Mutating a nanobody against a Cyclobacteriaceae thioredoxin family protein

The target was a thioredoxin family protein from a Cyclobacteriaceae bacterium.

Target sequence: MEELNSENYTHAILAKEKPAVVMVKASWCSNCKAMMPVYEKVSEDLDDDANFFYLTVDDNEQLIRSLKIMGVPTTLFYRHGTLVNKKLGKLTAKSISKAIKPLISLSESEARNKEYRSLLSRLFGKK

Starting nanobody, numbered sequentially rather than by an antibody scheme: QVQLVESGGGLVQPGRSLRLSCAASGYTFGIDEMAWYRQAPGKQRELVASIYSDGTTNYADSVKGRFTISRDNGKNTVYLQMNSLKPEDTAVYYCNVNNNVYWGQGTQVTVSS

Folding the sequences together gives this model.
């Protein structure tokens, strides 16, 4: 499973053939340590369905700020370079698998139409 | 948008006590986990103690029996009572809520003979 940083992030999420999944974690985060074995197992079981990555907050502060990550663990779900879903907190294998399934068949235009927006962004219509 | 303000640090002799406090503001959702971390020069930030809204607590082994975490849910404030301080407790102490990735400036605790 590949670690992301500012140099490889864009290339990783632009993968054309299958979704990209990014787990954001931090060295001080006990819930991240508890989730990591689950995430690794899912990455092995669903290797044919999605590309799995992780991003460590440590030493990537500017990238984390640009992604608007507030807390850890946070899992980001991309299709065709578009962030479609963002899940905060510790996830189960079932929850990760359910989030991936609908991404597989999305077209590029469908993914753009489903771009993740925060509740505040949705309410205020900011673009 | 969340702001965390730590206070109560200082310079003390070994064996003395300090009480830290931290007020959290800017939260639009409930705060479940509140915690104290510390970072000594050249070391990684480490969990010292945590407390959940249901009162469940956790402590690092190095502080068990000496430190007590508590919270005031009405004020969104977390406290750390530090007794029997040792030189190895010297660090900047930070509070955190809900595993936020953004940190305040912290409060310095220095234990020196």
């Amino acid at each position: 499973m590949e670690e992301l940083n500012s140099e490889n992030y864009t290339h990783a999420i632009l993968a054309k053939e299958k979704p990209a999944v990014v787990m954001v974690k931090a060295s001080w985060c006990s819930n991240c340590k508890a989730m990591m074995p689950v995430y690794e197992k899912v990455s092995e079981d669903l290797d044919d369905d999605a590309n799995f990555f992780y991003l460590t907050v440590d030493d990537n502060e500017q990238l984390i700020r640009s992604l608007k990550i507030m807390g850890v663990p946070t899992t980001l779900f991309y299709r065709h370079g578009t962030l479609v879903n963002k899940k905060l907190g510790k996830l189960t294998a079932k929850s990760i698998s359910k989030a991936i399934k609908p991404l597989i068949s999305l077209s590029e235009s469908e993914a753009r139409n489903k771009e993740y927006r925060s509740l505040l962004s949705r309410l205020f219509g900011k673009k | 948008q969340v702001q965390l303000v730590e206070s109560g640090g200082g310079l003390v002799q070994p064996g003395r006590s300090l009480r830290l406090s931290c007020a959290a503001s800017g939260y639009t959702f409930g705060i479940d986990e509140m915690a104290w971390y510390r970072q000594a020069p050249g070391k990684q930030r480490e969990l010292v103690a945590s407390i959940y809204s249901d009162g469940t607590t956790n402590y690092a082994d190095s502080v068990k029996g000496r430190f007590t975490i508590s919270r005031d849910n009405g004020k969104n404030t977390v406290y750390l009572q530090m007794n029997s301080l040792k030189p190895e407790d010297t660090a900047v102490y930070y509070c955190n809520v809900n595993n936020n990735v953004y940190w305040g400036q912290g409060t310095q605790v220095t234990v020196s003979s």

Every structure and outcome described here was computed, and none was measured in an assay.

Round 1 made p.Asn99Lys, p.Asn100Gln and p.Tyr102Glu in the binder's CDR3, and ranked worse than the starting design, which remained the parent. In the parent, Asn99 shared a backbone hydrogen bond with target Val72, Asn100 grazed the surface, and Tyr102 lay against target Arg65 and Met70 while hydrogen bonding to the Ile69 backbone. The variant could not be placed reliably on the target, and no single mutation could be blamed.

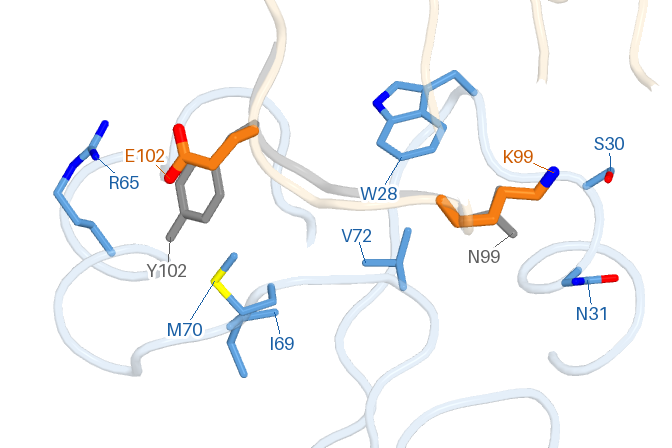
p.Asn99Lys and p.Tyr102Glu overlaid on the parent's pose, with old side chains gray, new ones orange, and target residues including Arg65, Met70 and Val72 blue. In every panel, a dashed line is a polar contact in that particular model; only those that persist from model to model count as bonds in the text.

Round 2 paired p.Asn99Glu with p.Val101Leu, for a predicted loss. The parent's Val101 nestled among target Val57, Ile69, Met70, Gly71 and Val72, its backbone hydrogen bonded to that of Met70. Both mutations thus altered residues that paired with the target's main chain, but the variant's contacts were too uncertain to interpret.

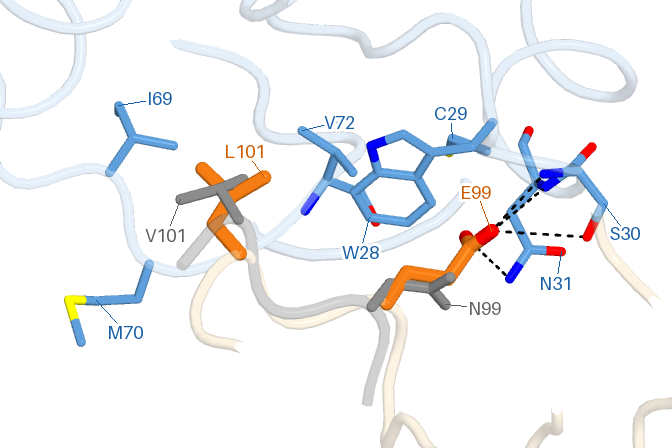
p.Val101Leu and p.Asn99Glu with target Trp28 to Asn31, Ile69, Met70 and Val72.

Round 3 tried p.Val101Leu alone, and it was predicted to be harmful. Valine's close fit around target Met70 and Gly71 gave way to an uncertain pose. Leucine is longer and branches farther from the backbone, so it may have fitted the site poorly. This mutation could have accounted for the loss in round 2 by itself.

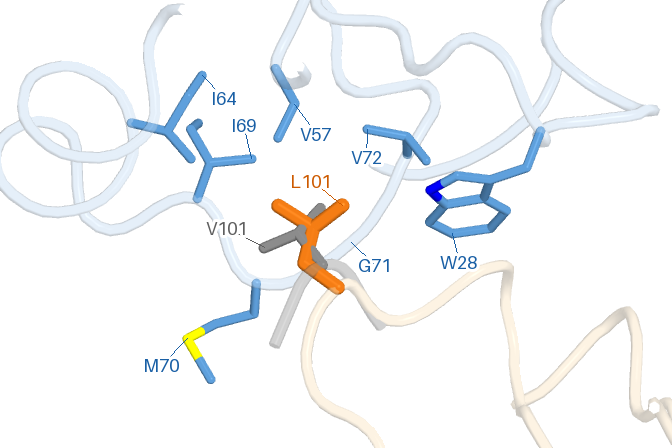
p.Val101Leu among target Val57, Ile64 and Ile69 to Val72.

Round 4 introduced p.Thr28Ile in CDR1 and p.Asn100Tyr in CDR3; the variant ranked better and became the parent. Binder position 28 made no lasting contact before or after. Asn100 had only brushed target Trp28, Met70 and Gly71, whereas Tyr100 rested against Met70. Aromatic rings pack well with methionine's sulfur-containing side chain, making tyrosine the likelier contributor, although neither mutation was tested alone.

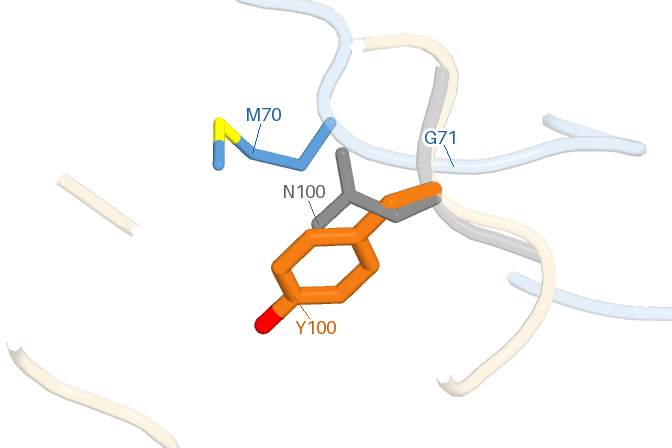
p.Asn100Tyr beside target Met70 and Gly71.

Round 5 combined p.Glu33Arg, p.Thr57Ile and p.Asn99Glu, a predicted gain, and all three were carried forward. Glu99 kept the backbone hydrogen bond to target Val72 and also reached the target's Cys29 to Asn31 segment. There it packed against Cys29 and Asn31 and hydrogen bonded to the Ser30 and Asn31 backbones and the Asn31 side chain. Those two residues start a helix, where free backbone NH groups typically suit a carboxylate.

In CDR1, Arg33 lightly touched target Ser30, where Glu33 had made no steady contact, and the unchanged Phe29 came to rest on target Leu120. Binder position 57, in CDR2, stayed out of the interface. Glu99 offered the most plausible explanation, but the gain belonged to the three mutations together.

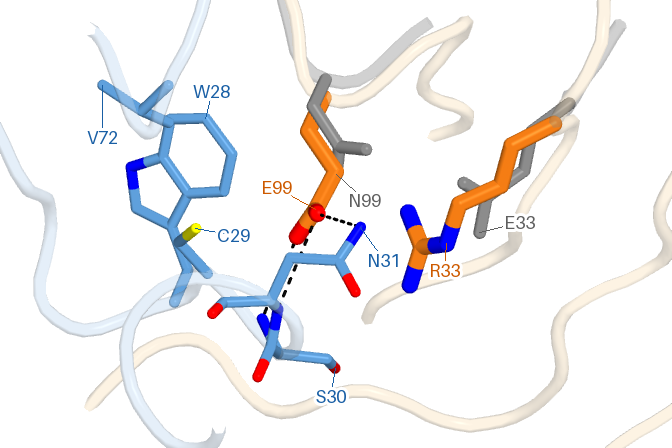
p.Asn99Glu and p.Glu33Arg with target Trp28 to Asn31 and Val72.

Round 6 tested p.Tyr102Leu, which ranked worse than the new parent. By then binder Tyr102 only skimmed target Met70, and leucine made no consistent contact at all. So small a change in contacts did not explain the result.

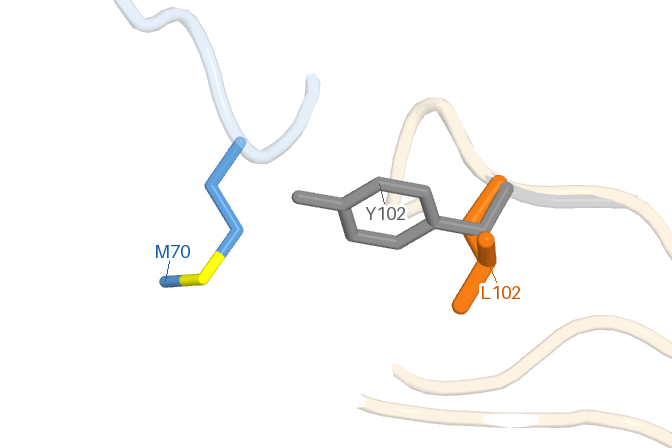
p.Tyr102Leu shown with target Met70.

Round 7 brought together p.Arg33Gln, p.Val101Tyr and p.Tyr102Phe, and the predicted loss was large. In the parent, Arg33 and Tyr102 made only glancing contacts, while Val101 sat against target Val57, Met70 and Gly71. The variant had no dependable pose. Crowding by the bulky Tyr101 would agree with the leucine result in round 3, though the other mutations may have contributed.

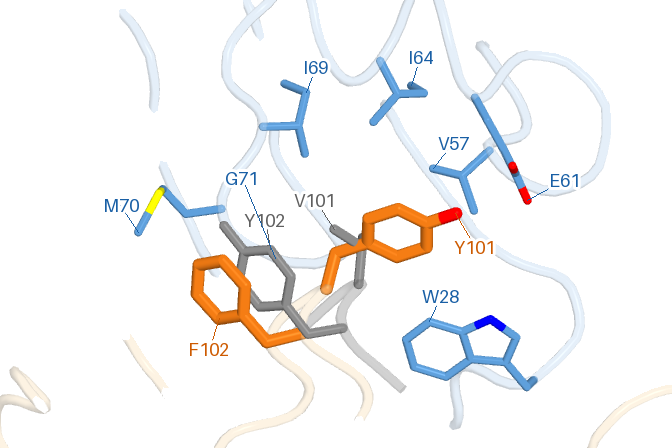
p.Val101Tyr and p.Tyr102Phe with target Val57, Glu61, Ile64 and Ile69 to Gly71.

In round 8, p.Glu99Trp with p.Tyr100Glu ranked far worse. The pair removed both the carboxylate that bonded to target Ser30 and Asn31 and the ring that covered target Met70. Either loss could have mattered, and the new side chains could not be located with confidence.

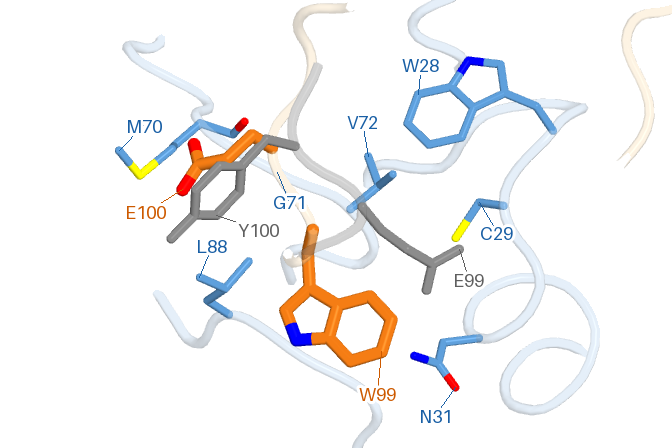
p.Glu99Trp and p.Tyr100Glu overlaid on the parent's pose, with target Cys29, Asn31, Met70, Val72 and Leu88.

Round 9 made p.Tyr27Ser and p.Tyr100Asp, which together were predicted to be very harmful. The parent's Tyr27, in CDR1, leaned on target Leu120, and its Tyr100 on target Met70. Short polar side chains would probably cover these nonpolar residues poorly, but there was no trustworthy pose to confirm it.

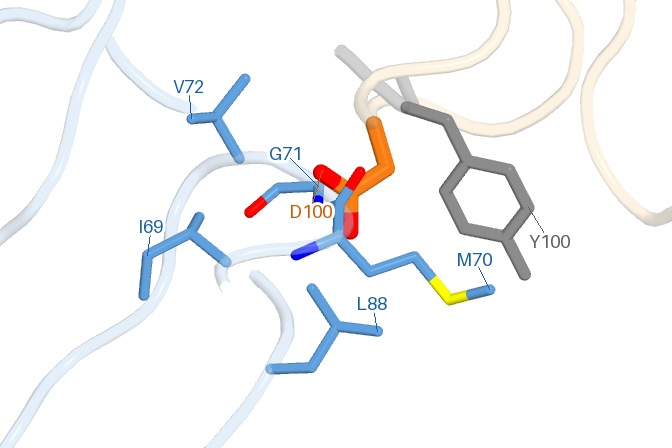
p.Tyr100Asp overlaid on the parent's pose, with target Ile69 to Val72 and Leu88.

Round 10 tried p.Tyr27Phe, p.Tyr100Asp and p.Tyr102His, and also ranked far worse. Binder position 27 kept a ring that might have met target Leu120, yet the binding mode was again unresolved. The mutation shared with round 9 was p.Tyr100Asp, which suggested, without proving, that a small acid was a poor partner for target Met70.

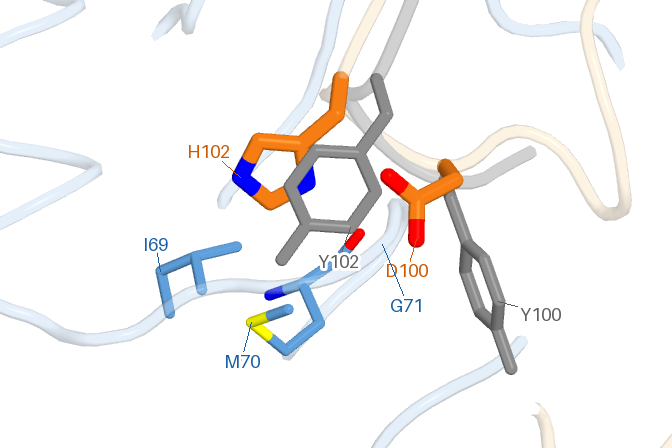
p.Tyr100Asp and p.Tyr102His with target Ile69, Met70 and Gly71.

Round 11 coupled p.Tyr52Ser with p.Glu99Arg and gave a large predicted loss. The parent's Tyr52, in CDR2, had only marginal contact with target Asn31, while Glu99 was hydrogen bonded there. Arginine is a positively charged donor and would not be expected to replace an acceptor at the start of a helix. The variant's placement was uncertain, and a role for Ser52 could not be excluded.

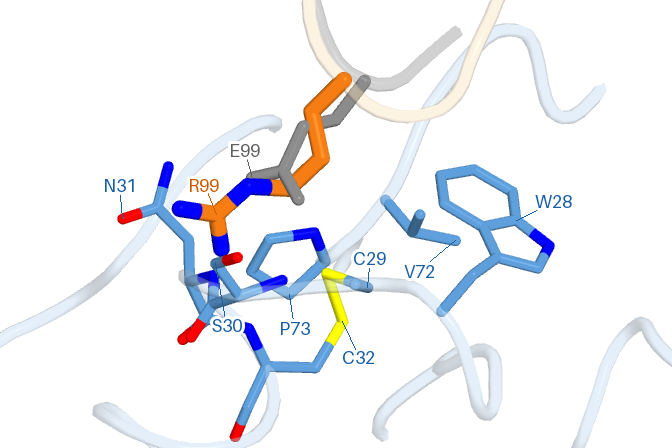
p.Glu99Arg overlaid on the parent's pose, with target Trp28 to Cys32, Val72 and Pro73.

Round 12 made the single mutation p.Tyr100Trp, which ranked worse. Tryptophan lay against target Met70 as tyrosine had, but binder Phe29 lost its contact with target Leu120. The larger ring may have shifted how the nanobody sat, and aromatic character alone did not seem enough to match tyrosine.

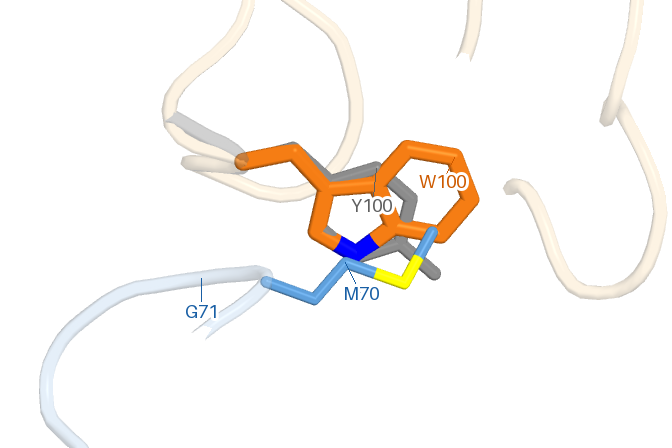
p.Tyr100Trp beside target Met70 and Gly71.

Round 13 changed CDR1 with p.Tyr27Ala and p.Arg33Tyr, and the variant ranked far below the parent. Alanine removed the ring that had rested on target Leu120, and tyrosine replaced a flexible, charged side chain near target Ser30. No reliable pose emerged even with CDR3 intact, which suggested that at least one of these CDR1 positions mattered.

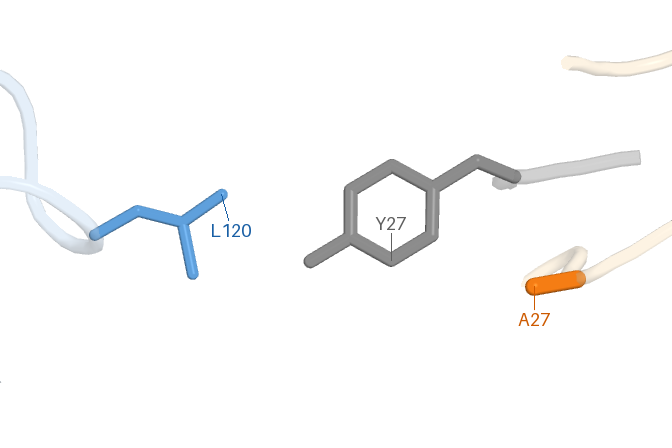
p.Tyr27Ala overlaid on the parent's pose, with target Leu120.

Round 14 applied p.Glu99Phe, p.Tyr100Leu and p.Val101Ala, for a large predicted loss. Phenylalanine could not supply glutamate's side-chain hydrogen bonds to target Ser30 and Asn31, leucine offered target Met70 no ring, and alanine had less bulk to set against target Val57. The complex was poorly defined, and simply making this stretch nonpolar appeared not to suit the site.

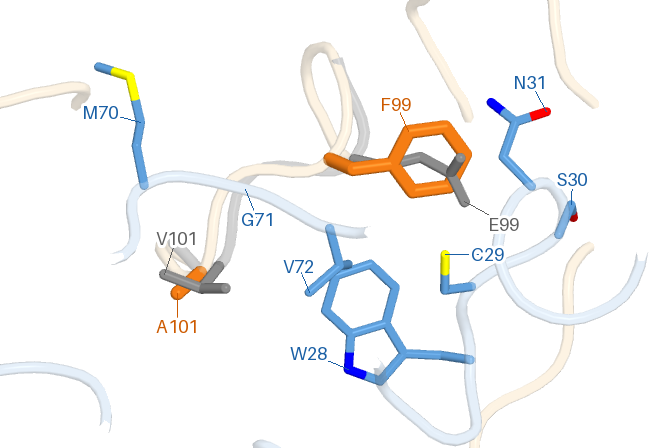
p.Glu99Phe and p.Val101Ala overlaid on the parent's pose, with target Trp28 to Asn31 and Met70 to Val72.

In round 15, p.Tyr52His, p.Glu99Gln and p.Tyr100Ser were together predicted to be very harmful. Glutamine kept glutamate's reach toward target Asn31 but lacked its charge, serine gave up the ring on target Met70, and histidine replaced a residue at the edge of the interface. Without a credible pose, their effects could not be separated.

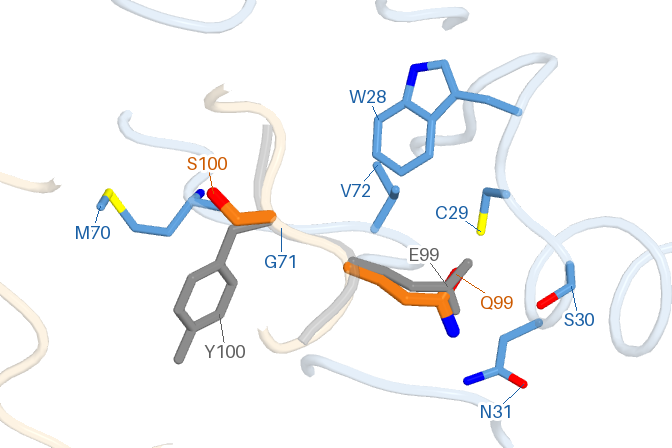
p.Glu99Gln and p.Tyr100Ser with target Trp28 to Asn31 and Met70 to Val72.

Round 16 tested p.Glu99Met by itself, and it ranked far worse. Methionine is of similar length to glutamate but has no carboxylate to offer target Ser30 and Asn31, and the nanobody no longer settled into a clear position. This isolated the importance of Glu99 in the parent and supported the inference that its polar tip mattered more than its bulk.

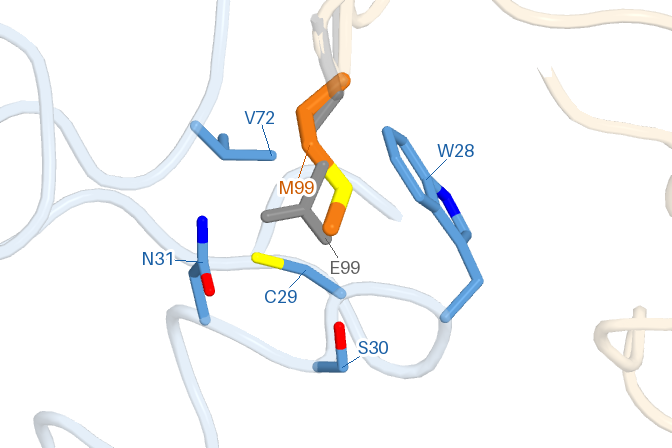
p.Glu99Met with target Trp28 to Asn31 and Val72.

Round 17 joined p.Asn96Leu to p.Glu99Ser, and a large predicted loss followed. The parent's Asn96, in CDR3, had scarcely reached target Trp28. Serine can hydrogen bond but was probably too short to span the distance to target Ser30 and Asn31. The variant's geometry was uncertain, and Leu96 may also have carried a cost.

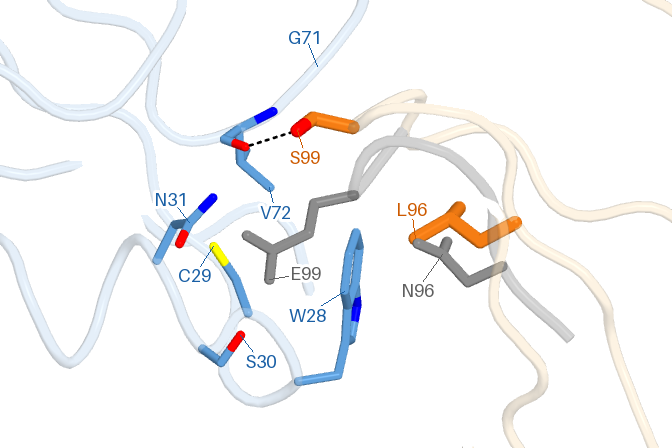
p.Glu99Ser and p.Asn96Leu with target Trp28 to Asn31, Gly71 and Val72.

Round 18 made p.Tyr102Asp, which ranked better and was kept. Tyrosine had only brushed target Met70, and aspartate made no steady contact. Leucine had likewise made none and had ranked worse, so the contacts did not explain the gain. An effect on the loop's shape or charge was possible.

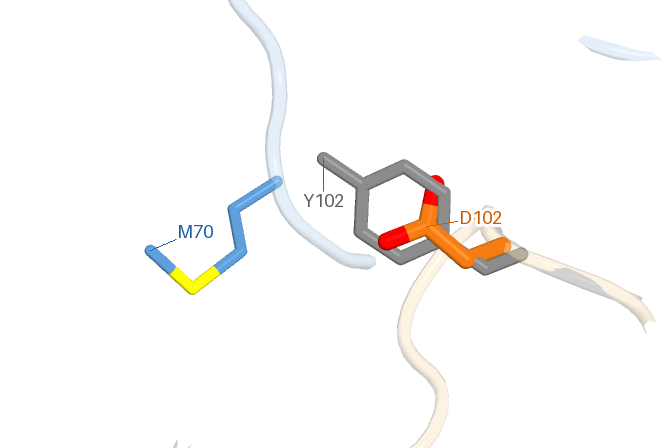
p.Tyr102Asp shown with target Met70.

The best design overall came from round 18 and carried p.Thr28Ile, p.Glu33Arg, p.Thr57Ile, p.Asn99Glu, p.Asn100Tyr and p.Tyr102Asp. It ranked far better than the start, and its interface was predicted with moderate confidence.

Final sequence: QVQLVESGGGLVQPGRSLRLSCAASGYIFGIDRMAWYRQAPGKQRELVASIYSDGTINYADSVKGRFTISRDNGKNTVYLQMNSLKPEDTAVYYCNVNEYVDWGQGTQVTVSS

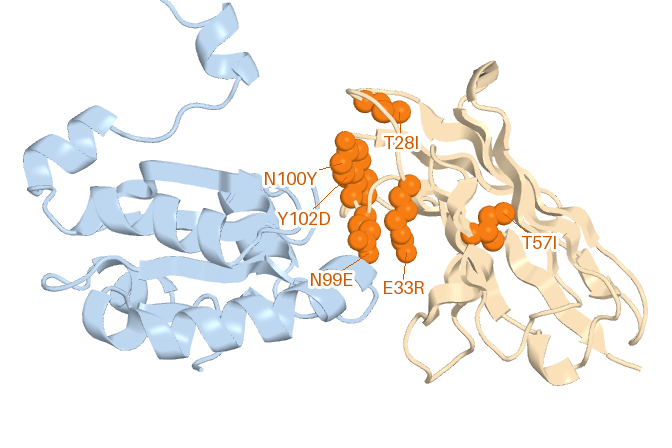
The whole final complex, with the target pale blue, the binder pale orange and side chains that differ from the start as orange spheres.

Taken together, the predictions favored a binder whose positions 99 to 101 carried the interface, with backbone hydrogen bonds to target Val72 and Met70. They favored glutamate at 99, bonding to target Ser30 and Asn31; tyrosine at 100, lying on target Met70; and a compact valine at 101, against target Val57, Met70 and Gly71. Around this core in the final model, binder Tyr27 met target Met70 rather than Leu120, and binder Arg33 hydrogen bonded to target Ser30. Framework Tyr37 and Trp103, which were never varied, packed against target Trp28. Aspartate was preferred at binder position 102 for reasons the contacts did not reveal, while Ile28 and Ile57 were carried along without evidence of their own.

The predictions disfavored methionine at 99, tryptophan at 100 and leucine at 101 or 102, each tested alone. With less certainty about the individual causes, they also argued against any other replacement tried for Glu99, small or acidic residues at 100, larger or smaller residues at 101, and giving up Tyr27 and Arg33 together.